# Substitutions at a Minibinder Interface with Sporomusa 8-oxo-dGTP Diphosphatase

The target is 8-oxo-dGTP diphosphatase from Sporomusa, and the binder is a minibinder of 70 residues.

Target sequence: MKEVVAGLIKKNNKLLITRRTFPPELNGKWEFPGGKIEKNETPQQGLEREIFEELSMRVCAREHFMSVRHQHSRGPINLLFYWAEWVEGDAVLTDHDMFAWVDIHELNQYDLAPADAAVAQSLQIVSE

Starting design, the first template: SVETAEERKERNMIVEIGPNQLEQLIEKAMKAAGDDSDNKEKREELRKMLKNMTLKEFKKFLKAVLKASQ

Structure prediction before any mutation:
Amino acid sequence: MKEVVAGLIKKNNKLLITRRTFPPELNGKWEFPGGKIEKNETPQQGLEREIFEELSMRVCAREHFMSVRHQHSRGPINLLFYWAEWVEGDAVLTDHDMFAWVDIHELNQYDLAPADAAVAQSLQIVSE
Amino acid sequence: SVETAEERKERNMIVEIGPNQLEQLIEKAMKAAGDDSDNKEKREELRKMLKNMTLKEFKKFLKAVLKASQ
């Protein structure tokens, strides 16, 4: 089981999404940023590490929001979505070509990956 | 009608909702349906249902709650 953590990173009532360029089947899809959880990390520790490595930002991970478990061509994947608060730093893109800070009610304007789209709908419901 | 390729993938995705979000979704769903807030049997029914959903079922549930809340 591969575990991947993604952050619902909040700054000024907006959430951060990033756009992928690779692999080709995900090119142009938007997602909540994150990465693979390493052995001996909590999901929160993995999220904070990945965001610093990928975006040069510091965030404080909070509580679990939702997880989506699915089959992938190389085995099952568990996507864990956690709340996080922005602490400092401006996003510096390395492997993504765009980022956006987006109001929850505007997330549906972006071509989100399937699991991320369901998270966005859930956010809309629980925030009203 | 014929199920799309994306809908087939979503039947193979299982949703697990965090405890705080689960209770918030239950509360919103009951309010949207006009259910009595102290109907413990309905709350527990929803809790059981939400803990066993595929992503396809979950998206349908969310769409229904949003529509009823307008």

Every structure and every binding outcome described here is computed, not measured.

## The loop after strand 1 and the strand's first residue

The first mutant carries G18S, in the loop that follows binder strand 1. The substitution seems to help binding, by a plain margin in the prediction. In the template, G18 has no side chain to offer and meets the target only through a backbone-to-backbone hydrogen bond with target F65. S18 keeps that bond. Its side chain also hydrogen-bonds to the backbone of target H64 and F65 and rests against both residues. The likely reason for the gain is that a small polar side chain now reaches backbone groups that glycine leaves unused. G18S enters the template.

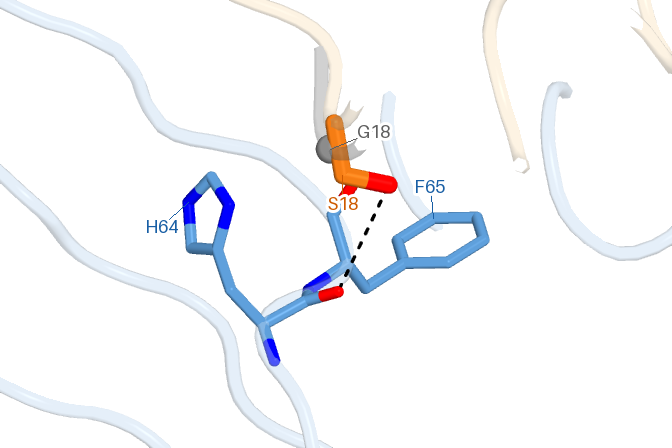
Close-up of G18S, with the old side chain in gray, the new one in orange and target residues H64 and F65 in blue. The close-ups each come from a single predicted structure, whose polar contacts are dashed; some don't hold up in repeat predictions, and the text doesn't count them.

The next mutant carries M13Q, at the start of strand 1. Our calculations indicate that it strongly disfavors complex formation with the target. M13 lies against target V68 and H70, and Q13 touches the same two residues, so the contacts alone do not account for the loss. A plausible inference is that a polar amide is a poor replacement for a greasy side chain against V68. The template keeps M13.

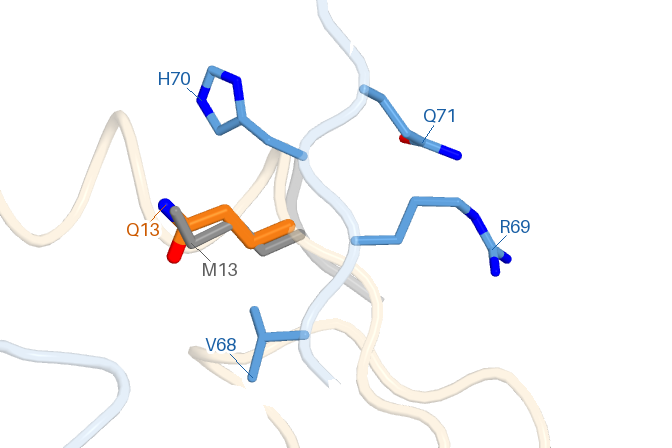
Close-up of M13Q, with target residues V68, R69, H70 and Q71.

## Helices 2 and 4

Q24F places an aromatic ring on helix 2, facing the C-terminal end of the target. It is worth a look, because it is predicted to impair binding, though not drastically. Q24 sits against target V126, and F24 still does. Elsewhere, the binder's V15 loses its contact with target M66, and L62 loses its contact with target A118. The ring's bulk may disturb its surroundings, but this is only an inference from those distant losses. Q24 stays in the template.

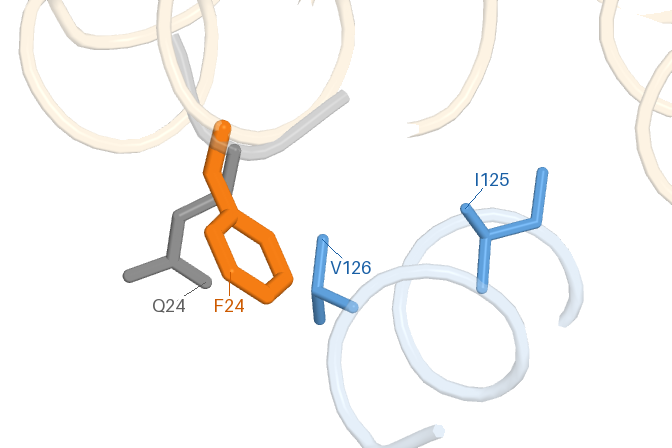
Close-up of Q24F, with target residues I125 and V126.

On helix 4, the substitution is K63R. With it, predicted binding holds steady. K63 makes only slight contact with target Q121, and R63 does the same. The strand does shift a little: N12 loses a backbone-to-backbone hydrogen bond with target Q71, and I14 loses its contact with that residue. One positive charge replaces another at a marginal position, which probably explains why so little changes. The template retains K63.

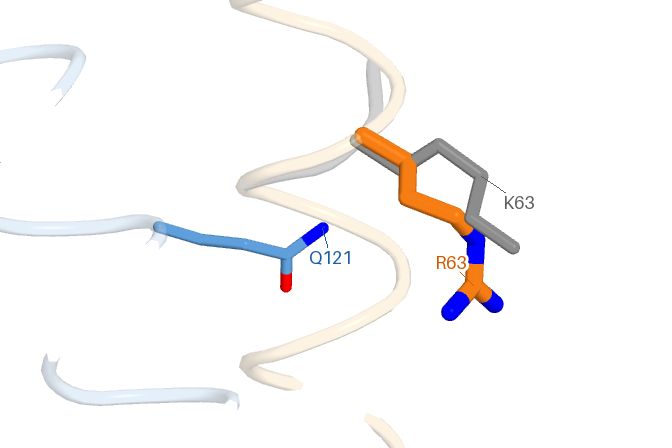
Close-up of K63R, with target residue Q121.

## Strand 1 along target residues 66 to 71

V15I lengthens a side chain in the middle of strand 1. It seems to hurt binding, and the predicted loss is large. V15 rests against target M66; I15 touches both M66 and V68, yet the added contact brings no benefit. Nearby, S18 no longer rests against target F65. The inference is that this site has little room for a side chain larger than valine. V15 remains in the template.

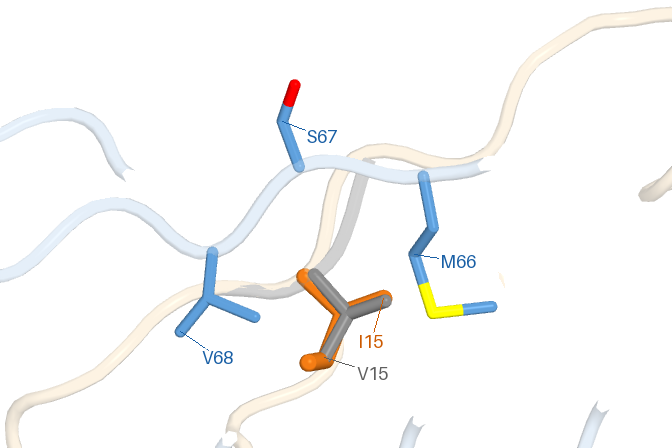
Close-up of V15I, with target residues M66, S67 and V68.

I14V makes the opposite kind of change one position earlier, shortening the side chain. Our calculations indicate that it disfavors complex formation with the target, by a plain margin. I14 pairs with target R69 through the backbone while its side chain lies against R69 and Q71. V14 keeps the backbone pairing but loses both side-chain contacts. Valine is smaller than isoleucine, and it probably falls short of surfaces that isoleucine covers. The template goes forward with I14.

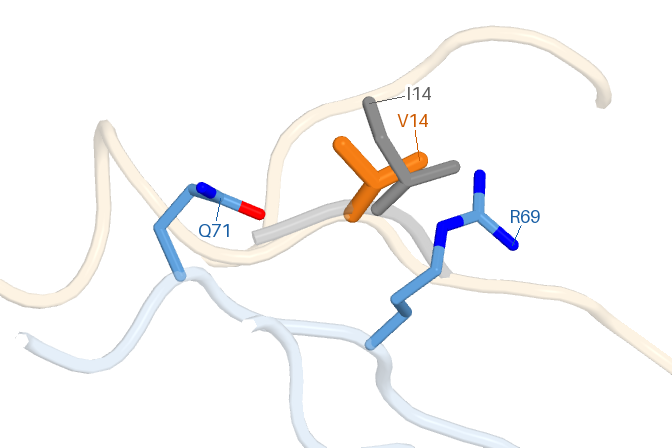
Close-up of I14V, with target residues R69 and Q71.

E16L exchanges a charged side chain near the end of the strand for a greasy one. It is worth a look, because it is predicted to impair binding severely. E16 forms a backbone-to-backbone hydrogen bond with target S67. L16 preserves that bond and adds side-chain contact with S67, but S18 loses both its side-chain hydrogen bond to the backbone of H64 and its contact with F65. A likely factor is that leucine brings a nonpolar surface to a polar serine. E16 stays.

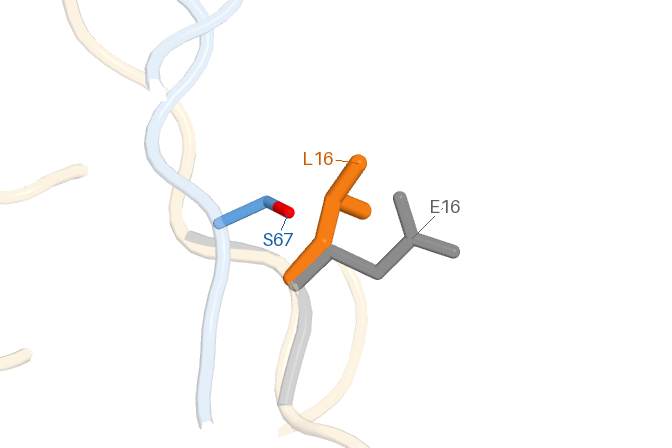
Close-up of E16L, with target residue S67.

## Helix 1 near target P114

The next mutant combines E6Q on helix 1 with K63A on helix 4. With the pair, predicted binding improves plainly. Q6 rests against target P114 just as E6 does, and A63 makes the same slight contact with target Q121 as K63. One substitution removes a negative charge and the other a positive one, but the contacts do not explain the gain, and the pair cannot say which substitution matters. Both join the template.

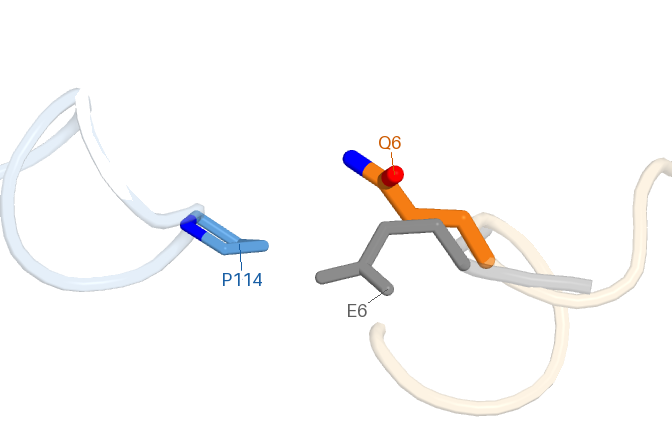
Close-up of E6Q, with target residue P114.

E10R reverses a charge one turn further along helix 1. It seems to hurt binding, and by a wide predicted margin. E10 sits against target P114, whereas R10 has no lasting contact with the target. Q6 also loses P114, and S18 loses its side-chain hydrogen bond to the backbone of H64. New contacts form from N12 to target Q71, from L25 to V126 and from K59 to A118, but they evidently do not compensate. The reversed charge, the longer side chain or both may be unwelcome here. The template keeps E10.

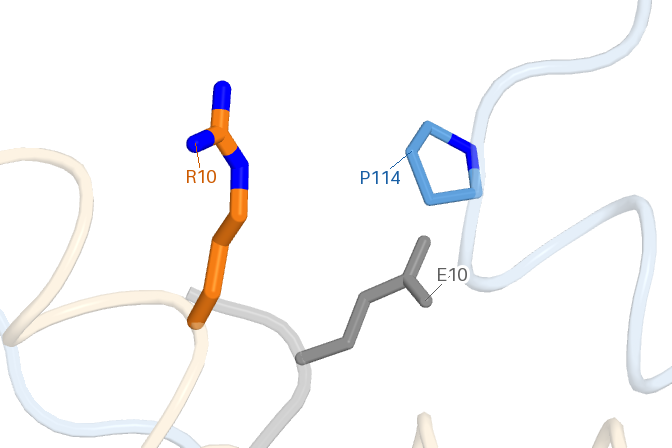
Close-up of E10R, with target residue P114.

## Strand 1 and the face of helix 4

A mutant with four substitutions follows: E16L on strand 1, L25Y on helix 2, and L62M and L66F on helix 4. Our calculations indicate that the combination strongly disfavors complex formation with the target. The model gives no dependable placement of the mutant, so its new contacts cannot be read. In the template, E16 pairs with the backbone of target S67, L25 rests against I125, L62 against A118, Q121 and I125, and L66 against Q121, Q124 and I125. E16L alone is already predicted to be costly, in an earlier template; the shares of the other three remain unknown. None is carried forward.

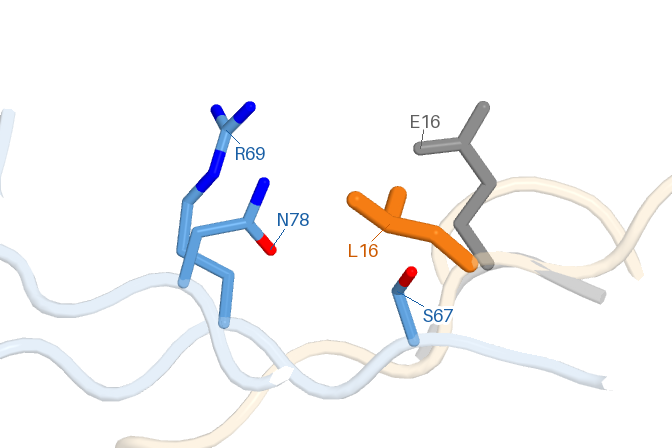
Close-up of E16L in the fourfold mutant, with target residues S67, R69 and N78.

F58Q replaces an aromatic ring on helix 4 with a polar amide. It is worth a look, because it is predicted to impair binding severely. F58 lies against target M66 and A118, both nonpolar, while the position of Q58 cannot be modelled reliably. The inference is that glutamine gives up greasy contact that this part of the target favors. F58 remains in the template.

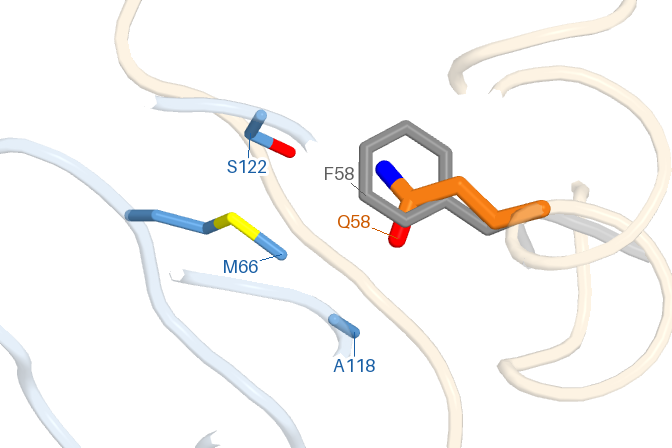
Close-up of F58Q, with target residues M66, A118 and S122.

V15L returns to the middle of strand 1 with another larger side chain. With this substitution, predicted binding weakens greatly. V15 touches target M66, and the mutant's own arrangement is too uncertain to interpret. Isoleucine at this position is also predicted to be very costly, so the two results together fit a site that tolerates little beyond valine's size. The template still has V15.

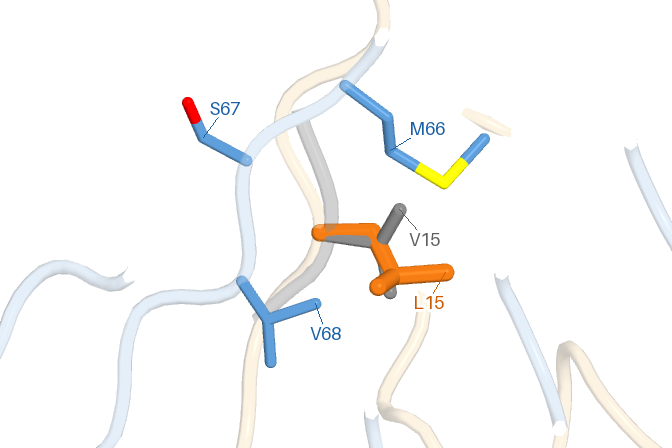
Close-up of V15L, with target residues M66, S67 and V68.

E16Q and F58M are made together, one on the strand and one on helix 4. The pair seems to hurt binding, again by a large predicted margin. Q16 keeps the backbone-to-backbone hydrogen bond with target S67. M58, however, holds no lasting contact, where F58 rests against M66 and A118; K59 picks up a contact with A118 instead. The loss of the ring's contacts may well contribute, but the pair does not separate the two effects. Both substitutions are dropped.

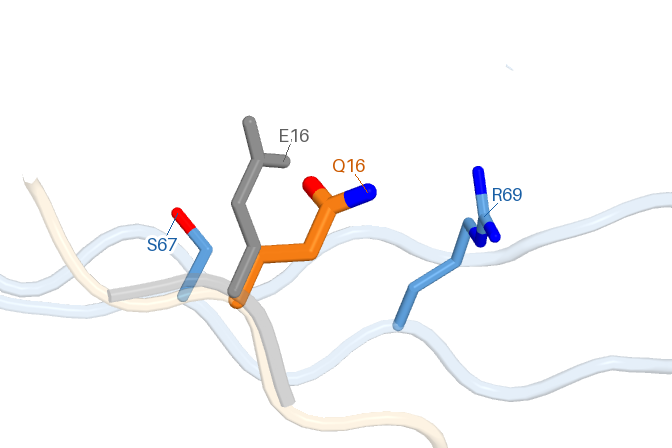
Close-up of E16Q, with target residues S67 and R69.

## Helix 2 beside target F65 and M66

Another fourfold mutant takes Q21L and K28R on helix 2 with L55V and L62I on helix 4. Our calculations indicate that the set disfavors complex formation with the target, by a plain margin. L21 keeps Q21's contact with target F65 and adds M66. R28 hydrogen-bonds through its side chain to the backbone of I125 but loses K28's contacts with E128. V55 leaves P114 and A115 for V68, and I62 loses A118 while keeping Q121 and I125. Around them, F58 exchanges A118 for S122, L66 loses Q121, and S18 loses its bond to H64; M13 gains P114, and Q6 gains a hydrogen bond to target K29. With so many contacts rearranged, no single substitution can be blamed. The template is unchanged.

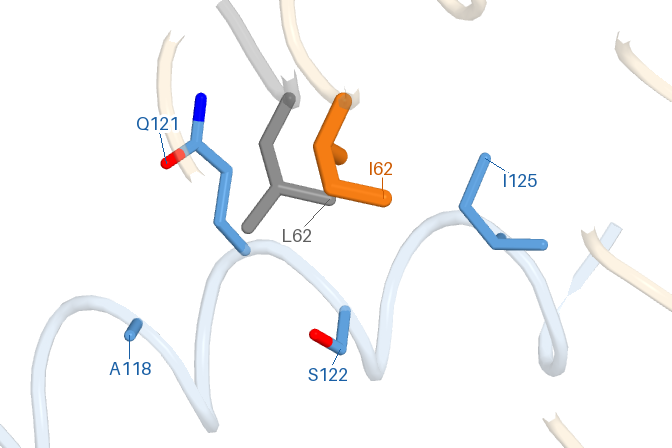
Close-up of L62I in the fourfold mutant, with target residues A118, Q121, S122 and I125.

Q21L is then made alone. It is worth a look, because it is predicted to improve binding plainly. Q21 rests against target F65; L21 reaches F65, M66, S122 and V126, and L25 gains contact with V126. V15 loses M66 and S18 loses its side-chain bond to H64, yet the balance is favorable. A greasy side chain probably suits this largely nonpolar patch better than an amide. The setback of the fourfold mutant therefore seems to come from its other three substitutions, or from their combination with this one. Q21L enters the template.

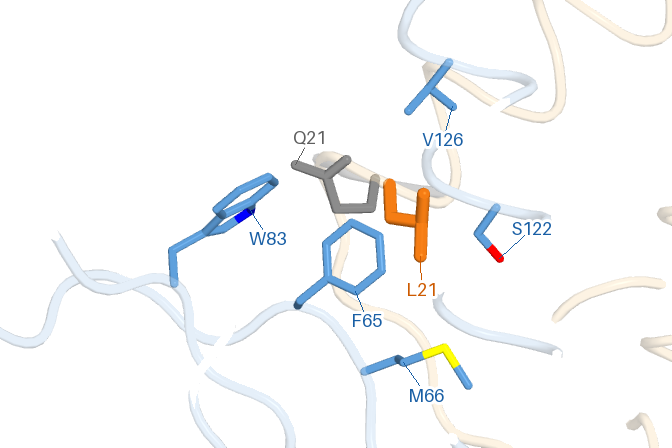
Close-up of Q21L, with target residues F65, M66, W83, S122 and V126.

## The periphery and the N-terminus

The next mutant carries V2N in the N-terminal loop, N12K at the end of helix 1, I17L on strand 1 and K56L on helix 4. With the four together, predicted binding improves plainly. L17 rests against target M66 as I17 does. K12, like N12, makes slight contact with target R69, H70 and Q71, and positions 2 and 56 have no lasting contact before or after. L21 and L62 both lose S122. The contacts offer no explanation for the gain, and no substitution can be singled out. All four join the template.

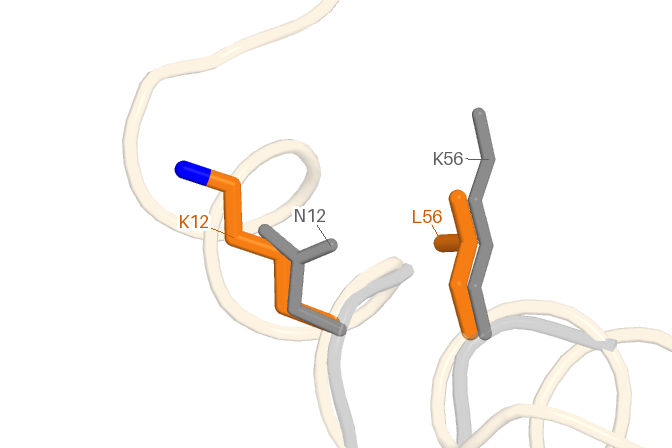
Close-up of N12K and K56L, with no target residue close enough to be drawn.

Q6E restores the original glutamate on helix 1. It seems not to matter for binding in the prediction. Q6 makes only slight contact with target P114 in this template; E6 rests against it more firmly, E10 regains contact with P114, and L55 gains A115. These additions bring no predicted benefit, perhaps because the position lies at the margin. The template keeps Q6.

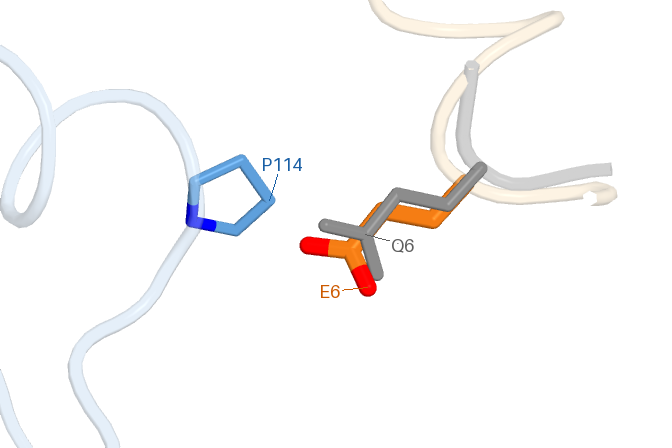
Close-up of Q6E, with target residue P114.

S1N changes the binder's first residue. Our calculations indicate that it is neutral toward complex formation with the target. Neither S1 nor N1 has lasting contact with the target, which fits the result, although L55 gains contact with A115. The template stays as it is.

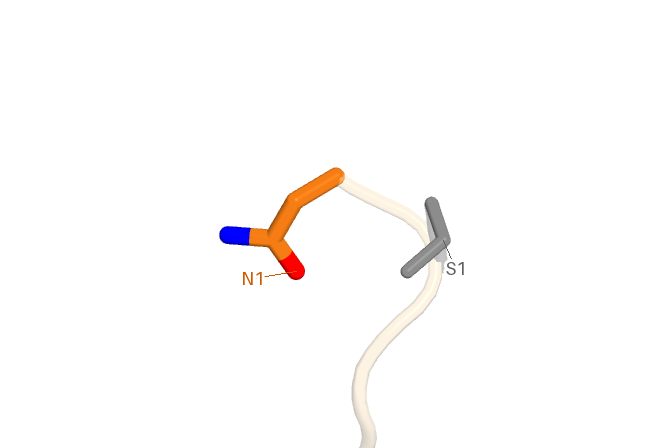
Close-up of S1N, with the old binder laid onto the new pose and no target residue close enough to be drawn.

## The complete interface

The best design overall is the template that carries G18S, E6Q, K63A, Q21L, V2N, N12K, I17L and K56L. It is predicted to bind far better than the starting design, and its interface is modelled with confidence.

Final design: SNETAQERKERKMIVELSPNLLEQLIEKAMKAAGDDSDNKEKREELRKMLKNMTLLEFKKFLAAVLKASQ

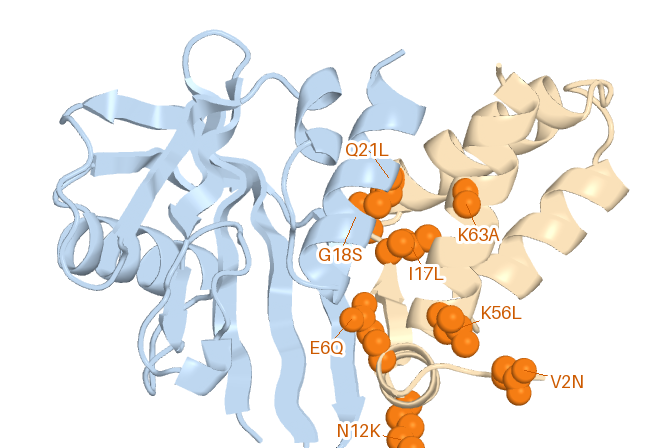
The whole final complex, with the target in pale blue, the binder in pale orange and the side chains that differ from the start as orange spheres.

## What this target wants from a binder

The predictions favor a strand paired with target residues 65 to 69 and two helices covering the greasy surface beside it. On the strand, position 13 wants a nonpolar side chain such as methionine, position 14 wants isoleucine rather than the shorter valine, and position 15 wants nothing larger than valine. Glutamate is the safest choice at position 16: leucine alone is predicted to be very costly, while glutamine is tested only alongside F58M. Serine at position 18 is favored over glycine.

On the helices, leucine at position 21 suits the patch around F65 and M66, while phenylalanine at position 24 is best avoided. Position 58 should keep its aromatic ring against M66 and A118; glutamine fails there in the predictions, and methionine does so only in a pair. L25, L55, L62 and L66 supply greasy contact in the final model, but their replacements are tested only in combinations, so keeping them is prudent rather than proven.

At the margins, E10 should not become arginine. Positions 1 and 6 tolerate the changes tried singly, and position 63 accepts arginine, with alanine tested only alongside E6Q. The gain from positions 2, 12, 17 and 56 belongs to the group until each is tested alone.